Fitting a small helical binder to an Mrr-type restriction endonuclease domain

The site in this tutorial poses a mixed chemical problem. Its middle is a β-sheet surface of aliphatic side chains, which favors oily partners, but the surrounding loops carry charges, amides and exposed backbone that favor polar ones. A binder has to serve both without putting the wrong chemistry in the wrong place. The target is the Mrr domain of a bacterial type IV restriction endonuclease, a class of enzyme known for cutting modified DNA.

Target sequence: MNITDTPLNIVDVKTRVIFQREDGKNMELDIVAESSCGRVLLVEVKKQAAKSGRSMIEDFHEKVMVYQKLRPDNIMIPAFLSLGGFTETATALCREKKIAINERIVSF

Starting binder: QSSALDEQLLAVLAGAAMLSREELGEYIKNLPDSPEARAAREAFREVYDNSPGMSEDEFRRRKSDAVKDVFRAMRRAQQ

On the target, I31, L41, V43, V45, I77 and L81 form much of the oily strand surface, with V13 nearby. Around them lie D12, R16, K47, N9, N102, E103 and R104. The binder is a 79-residue minibinder with four helices. Helix 1 runs over the oily strands, helix 2 lies near K47 and the target's C-terminal end, helix 3 has little contact, and helix 4 covers V13 and the loop around N9.

Every structure here is modelled, and every verdict is a prediction drawn from a score of the modelled interface, not a measurement. Whether any of these designs really binds is unknown. Each round applies one or two edits to the incumbent, the best design so far, and a candidate takes over only if it is predicted to be better.

Round 1 makes two edits on helix 3, E36D and A40M. In the starting design, E36 only grazes the target's F108, while A40 rests against it. The edited design is inferior to the incumbent by the score, so the starting design stays. The model does not place either new side chain reliably, and the contacts therefore offer no explanation.

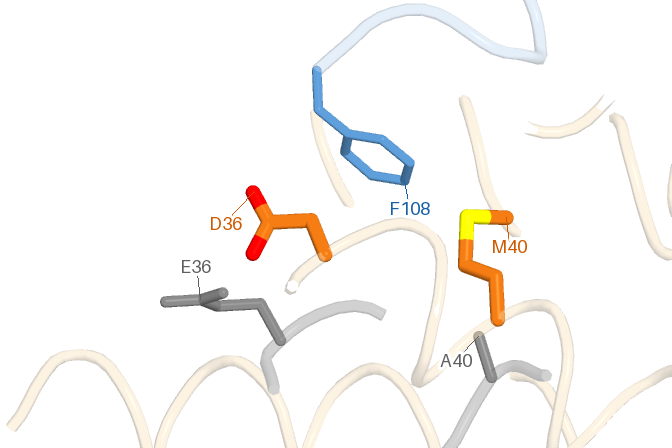
Close-up of binder edits A40M and E36D near the target's F108, with old side chains gray, new ones orange and target residues blue. Here and below, any dashes link polar atoms that lie close in one sampled model; the description keeps to bonds found in a majority of the models.

Round 2 combines S2Q, near the start of helix 1, with L31F, in the loop after helix 2. S2 has no lasting contact with the target, and L31 sits against the target's F108. The pair underperforms the incumbent in silico and is dropped. F31 makes only slight contact with I105, and Q2 still holds nothing. On helix 1, L10 gains L41, but A11 loses it, V12 loses V106 and L13 loses F108. Perhaps the larger aromatic ring does not fit where leucine did, though the pairing leaves this open.

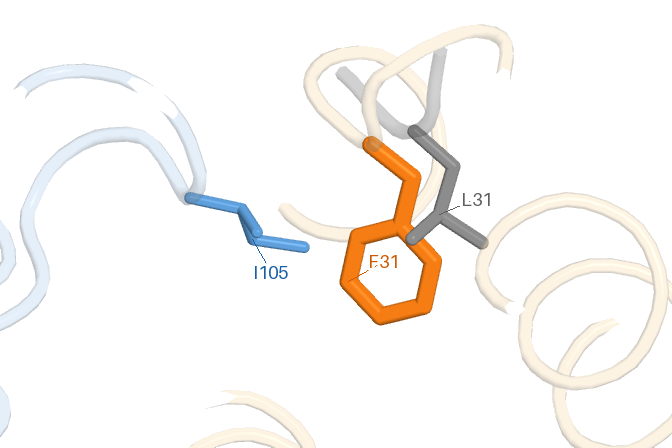
Close-up of binder edit L31F near the target's I105, with the old binder laid onto the new pose.

Round 3 tries A11G on helix 1 and S51A on helix 3. A11 touches the target's L41 and V43; S51 touches nothing consistently. By the score, the result is level with the incumbent, so neither edit is carried forward. G11 just brushes I105 and S107. Nearby, E7 loses I77, L10 loses L8, and V12 exchanges N102 for F108. Glycine has no side chain to offer the strands, which probably accounts for the lost contact at position 11, but the contacts do not show why the score holds steady.

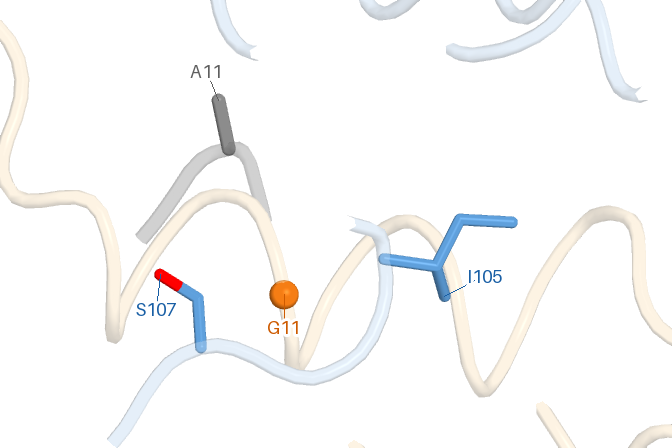
Close-up of binder edit A11G near the target's I105 and S107, with the old binder laid onto the new pose.

Round 4 places E7I and G15A together on helix 1. E7 leans on the target's I77, and G15 has only faint contact with I31, V45, L81 and I105. The edited design is superior by the score and becomes the incumbent, carrying both edits. I7 keeps its place against I77, and A15 makes fuller contact with V45 and I105. The side chains of D6 and Q8 now hydrogen-bond to the backbone of L8 and I101, while L10, A11 and V12 each give up a contact. A likely reason is that oily side chains suit this oily surface better than a charge or a bare glycine, but the two edits cannot be credited separately.

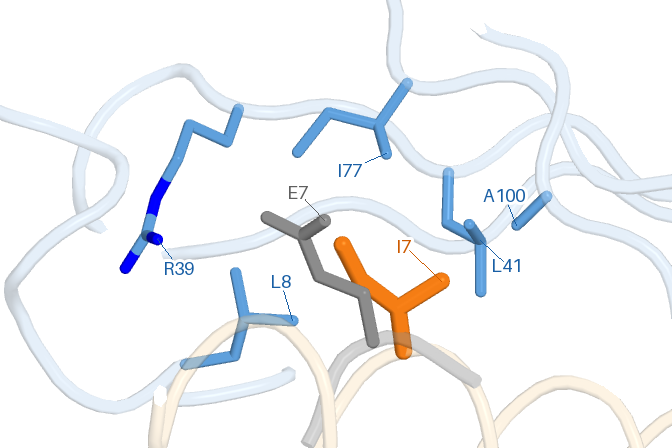
Close-up of binder edit E7I near the target's L8, R39, L41, I77 and A100.

Round 5 changes two basic residues on helix 4, R60Q and R72K. R60 lies close to the target's R16, a like charge, and R72 lightly touches N9 and I10. This candidate is inferior to the incumbent by the score and is set aside. Q60 has only marginal contact with T15 and R16, K72 has none that lasts, and M74 loses F108. Removing a like charge might be expected to help, so the thinner contact may matter more here, but the pair does not show which edit costs more.

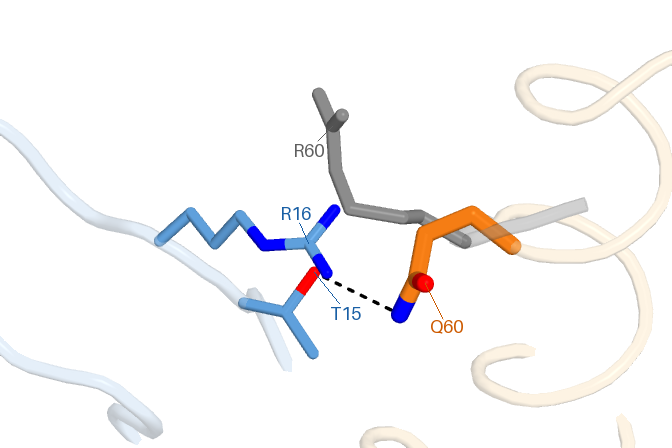
Close-up of binder edit R60Q near the target's T15 and R16.

Round 6 pairs V12G on helix 1 with L31N in the loop after helix 2. V12 sits against the target's I105, and L31 against F108. The result is far inferior by the score, and the incumbent stands. Neither new residue is placed with confidence. Both edits remove oily surface that faced oily target residues, which is a plausible cause, though their shares are unknown.

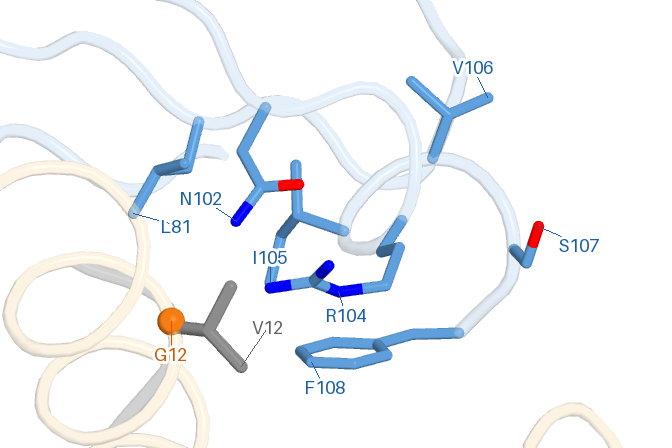
Close-up of binder edit V12G near the target's L81, N102, R104, I105, V106, S107 and F108.

Round 7 brings Y27L on helix 2 and R75N on helix 4. Y27 rests on the target's I105 and V106, and R75 on P7. The new design outperforms the incumbent in silico and replaces it, with both edits kept. L27 now meets F108, while N75 lies against N9 and its side chain hydrogen-bonds to the backbone of I10. The whole pose shifts: I7 adds A100, and the side chain of Q8 trades the backbone of I101 for that of E103, while D6 loses L8. Asparagine's small polar side chain probably suits the exposed backbone near N9, but Y27L and the shift may contribute too.

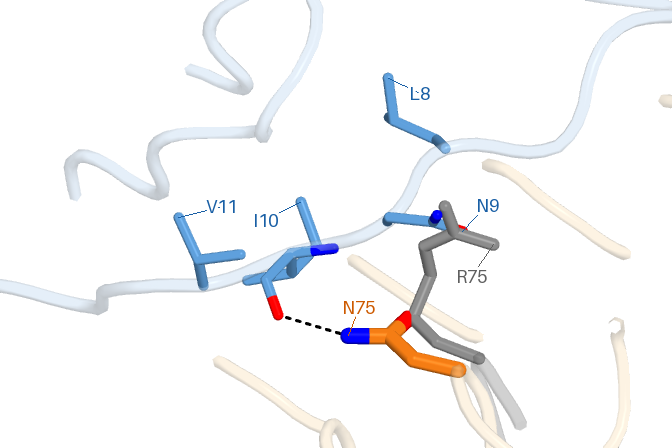
Close-up of binder edit R75N near the target's L8, N9, I10 and V11, with the old binder laid onto the new pose.

Round 8 makes a single edit, A43I, on helix 3. A43 has no lasting contact with the target. The edited design underperforms the incumbent in silico and is not adopted. I43 does not reach the target either. The visible change is at Q8, whose side chain gives up the backbones of E103 and R104 for that of I101. The contacts do not explain why an edit at position 43 should cause this or lower the score.

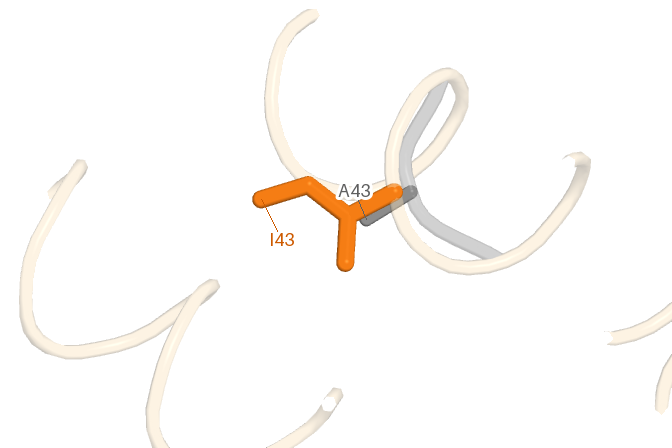
Close-up of binder edit A43I, with no target residue close enough to be drawn.

Round 9 edits helix 2 twice, E23Q and L27Q. E23 forms a salt bridge with the target's K47 and also touches F108, where L27 rests as well. The pair is inferior by the score, and the incumbent remains. Both glutamines now lie against L83, and Q27 hydrogen-bonds with N102. The pose shifts, and Q8 loses its bonds to the backbones of E103 and R104. Part of the cost is probably charge, since a neutral glutamine cannot form a salt bridge with K47, but L27Q may share it.

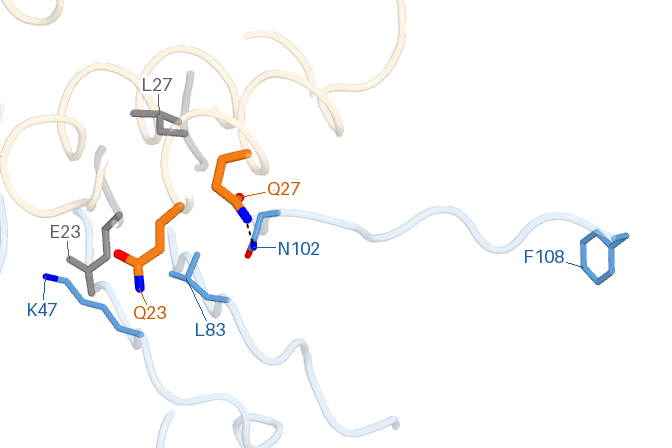
Close-up of binder edits E23Q and L27Q near the target's K47, L83, N102 and F108.

Round 10 introduces two valines, A14V on helix 1 and L27V on helix 2. A14 has slight contact with the target's V13 and I31, and L27 sits against F108. By the score, this design is far inferior to the incumbent, and both edits are discarded. V14 actually touches more, reaching I31, A33 and L41, while V27 scarcely meets I105 and V106. The pose shifts, and Q8 loses N102 and the backbone of E103. The bulkier V14 may crowd helix 1 against the sheet, though L27V could be equally responsible.

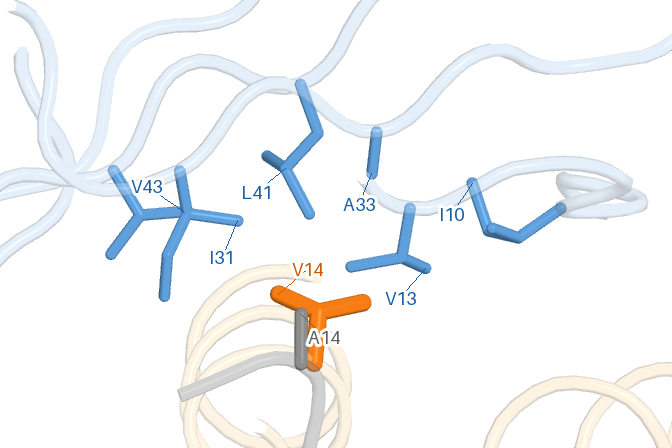
Close-up of binder edit A14V near the target's I10, V13, I31, A33, L41 and V43.

Round 11 consists of S64L alone, on helix 4. S64 makes no lasting contact with the target. The edited design is superior to the incumbent by the score and takes its place, so S64L is carried forward. L64 now rests against V13, and K68 forms a salt bridge with D12, while P32 loses I105. Because this edit is alone, the predicted gain belongs to it. The likely reason is simple: an oily side chain now meets an oily valine.

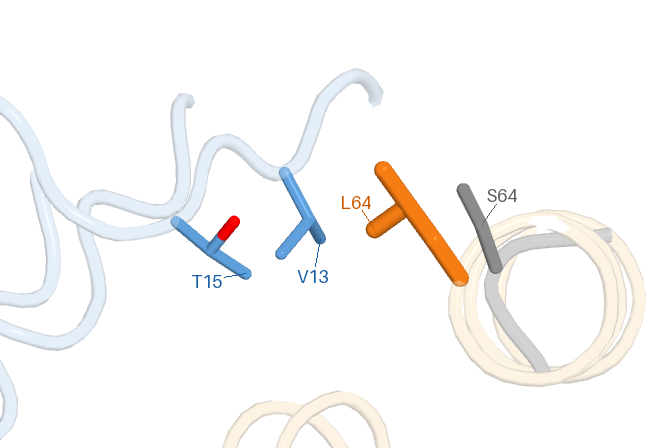
Close-up of binder edit S64L near the target's V13 and T15.

Round 12 joins Q8P on helix 1 to R60E on helix 4. Q8 touches the target's I101 and N102, and its side chain hydrogen-bonds to the backbone of E103; R60 still faces the like charge of R16. The candidate is on a par with the incumbent by the score, and it is not adopted. P8 keeps only weak contact with I101 and N102, whereas E60 forms a salt bridge with R16. L5 also gains L8, and V12 gains F108. The new attraction may offset the lost hydrogen bond, but the pair cannot confirm it.

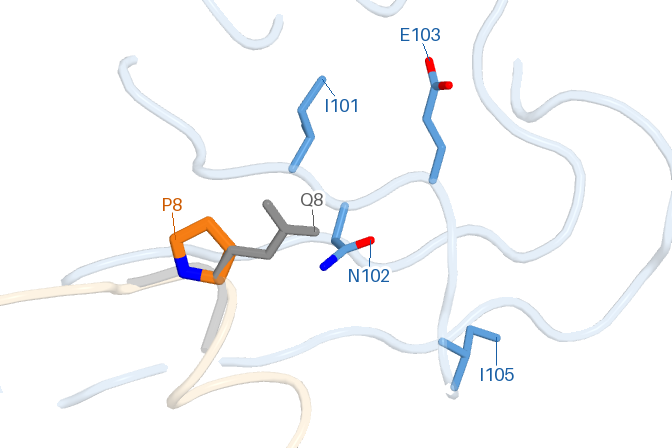
Close-up of binder edit Q8P near the target's I101, N102, E103 and I105.

Round 13 alters neighbors on helix 1, I7N and Q8I. I7 rests on the target's I77 and A100, and Q8 has the contacts just described. The result is far inferior by the score, leaving the incumbent in place. N7 hydrogen-bonds with N102, while I8 holds no lasting contact. The pose shifts, V12 loses L81, and N75 loses its bond to the backbone of I10, despite new contacts for L10, M18 and L31. A polar N7 is probably a poor substitute for isoleucine beside I77, although Q8I may add to the loss.

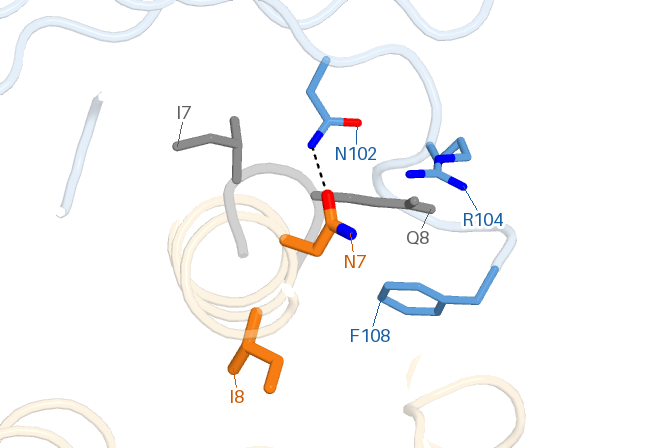
Close-up of binder edits I7N and Q8I near the target's N102, R104 and F108, with the old binder laid onto the new pose.

Round 14 returns to A11G, this time alone. In the current incumbent, A11 rests on the target's V43 and L81. The glycine version underperforms the incumbent in silico and is rejected. G11 makes only light contact with L41 and V43, V12 loses L81, and Q8 switches from the backbone of E103 to that of I101. The missing methyl group is a likely cause. In the starting design, the same edit paired with S51A leaves the score level, so the cost seems to depend on the surroundings.

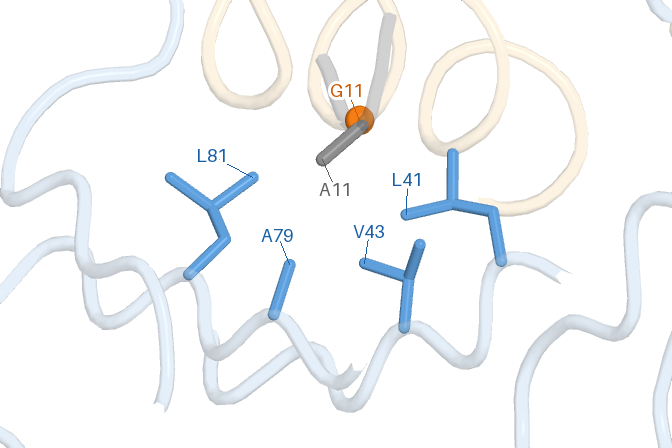
Close-up of binder edit A11G near the target's L41, V43, A79 and L81.

Round 15 tests F71W by itself on helix 4. F71 lies against the target's I10 and V13. The edited design is far inferior to the incumbent by the score, and F71 stays. W71 keeps I10 but exchanges V13 for A33. The pose shifts, K68 loses its salt bridge with D12, and Q8 loses N102 and the backbone of E103. Tryptophan is also oily and aromatic, so its greater size is the likelier problem.

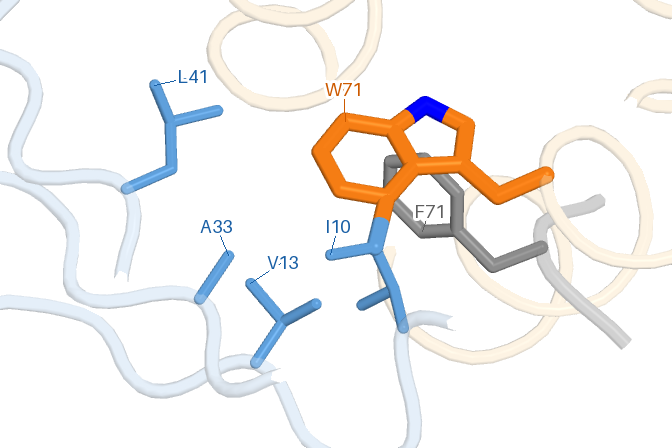
Close-up of binder edit F71W near the target's I10, V13, A33 and L41.

Round 16 enlarges the oily surface with Q8I on helix 1 and V67F on helix 4. Q8 holds I101, N102 and the backbone of E103 on the target, and V67 sits against V13. This design is far inferior by the score and does not displace the incumbent. Locally, contact grows: I8 touches L81, A100, I101 and N102, and F67 touches I10 and V13. But the pose shifts, L64 and F71 lose V13, and K68 loses D12. Perhaps the larger F67 pushes its neighbors aside, though Q8I also removes a hydrogen bond.

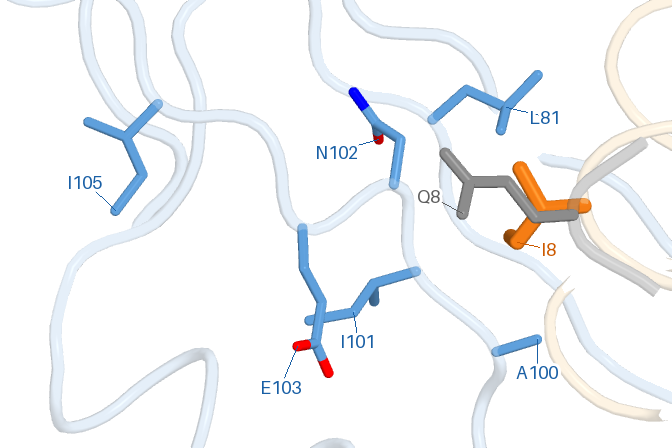
Close-up of binder edit Q8I near the target's L81, A100, I101, N102, E103 and I105.

Round 17 applies A11V on helix 1 and L64M on helix 4. A11 touches the target's V43 and L81, and L64 touches V13. The pair is inferior to the incumbent by the score, so both positions keep their residues. V11 meets L41 and V43, and M64 reaches V13, K14 and T15. Yet I7 loses both I77 and A100, and Q8 trades the backbone of E103 for N102 and the backbone of I101. The added bulk of V11 may unsettle helix 1, but L64M cannot be excluded.

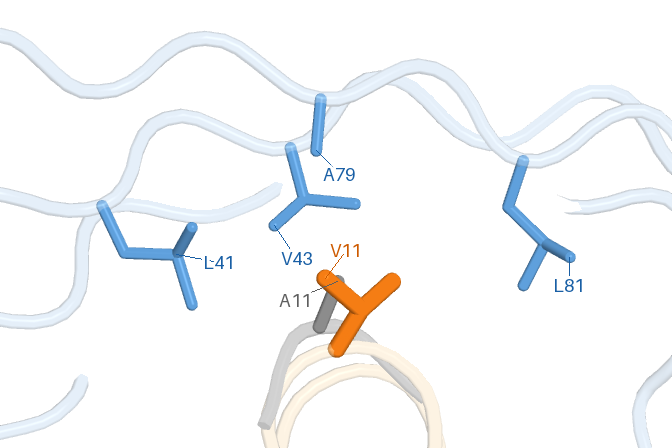
Close-up of binder edit A11V near the target's L41, V43, A79 and L81.

Round 18 tries A15V on helix 1 with N30Y on helix 2. A15 has light contact with the target's I31, V43, V45 and L81, and N30 rests against R104. The edited design is far inferior by the score, and the incumbent holds. Neither new side chain is placed dependably, so the contacts do not explain the drop. Both edits add size, which is a possible cause but no more than that.

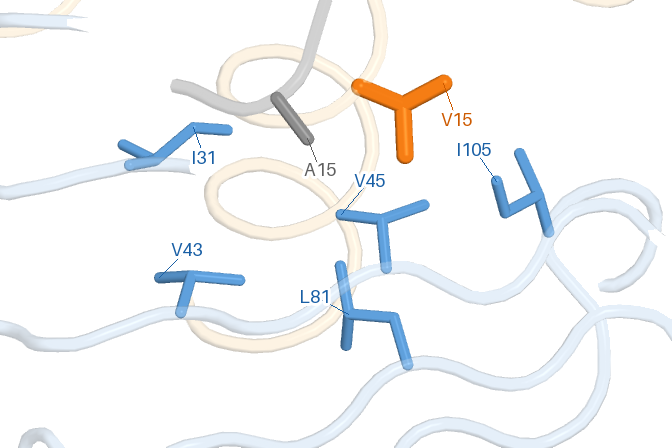
Close-up of binder edit A15V near the target's I31, V43, V45, L81 and I105.

Round 19 combines M18A on helix 1 with K29Q on helix 2. M18 covers the target's D30 and I31, and its backbone hydrogen-bonds to K47; K29 has slight contact with R104. The candidate underperforms the incumbent in silico and is not kept. A18 retains the backbone bond but loses the side-chain contacts, and Q29 holds nothing lasting. The pose shifts, and Q8 loses N102 and the backbone of E103. Alanine is probably too short to replace methionine here, though K29Q clouds the comparison.

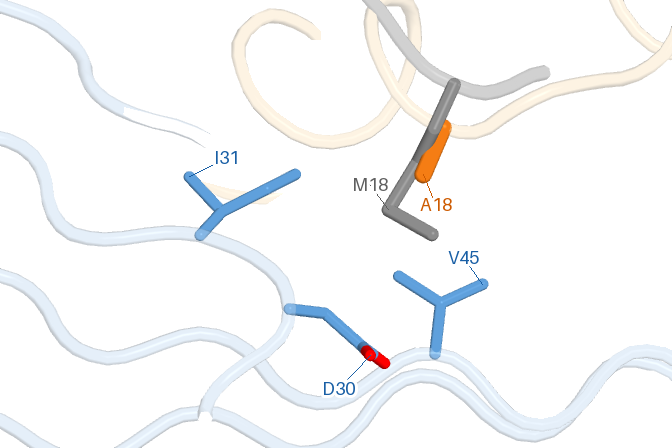
Close-up of binder edit M18A near the target's D30, I31 and V45.

The best design overall is the one that emerges from round 11. It carries E7I, G15A, Y27L, S64L and R75N, and it is far superior to the starting design by the score.

Final binder: QSSALDIQLLAVLAAAAMLSREELGELIKNLPDSPEARAAREAFREVYDNSPGMSEDEFRRRKLDAVKDVFRAMNRAQQ

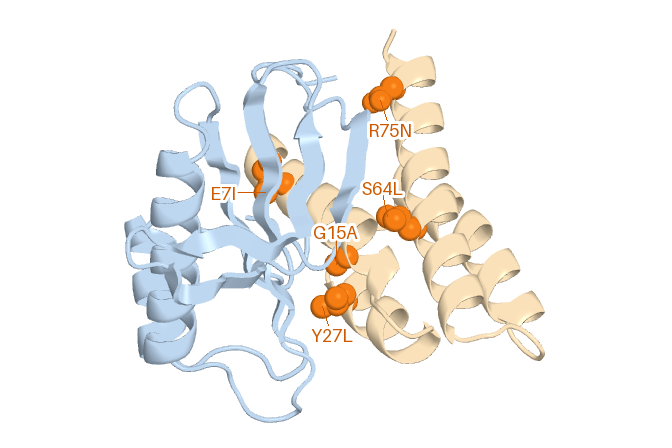
The whole final complex, with the target pale blue, the binder pale orange and the side chains that differ from the start shown as orange spheres.

For the oily strands, the predictions favor a helix 1 with fitted aliphatic side chains: isoleucine at position 7 against I77 and A100, small alanine at 11 and 15, and methionine at 18 over D30 and I31. Glycine at 11 is worse on its own in the later design, and valine at 11, 14 or 15 appears only in pairs that lose. More oily surface is therefore not automatically better. V12 also seems worth keeping, though its only test is paired with a change at L31.

At the polar rim, the predictions favor matched partners. E23 answers K47, K68 answers D12, and N75 reaches the backbone of I10. Q8 holds the backbone of E103; isoleucine there appears only in pairs that fall far behind, while proline with R60E breaks even. Position 60 remains open: glutamic acid can pair with R16, but no round tests it alone. Leucine at 27 belongs to a winning pair, and the pairs that replace it with glutamine or valine both lose.

Around V13, the predictions favor L64, V67 and F71 together. The gain from S64L and the large loss from F71W are the clearest lessons, because each edit stands alone. What to avoid is oversized rings beside V13, polar side chains against the oily strands, and the loss of charges that already have a partner.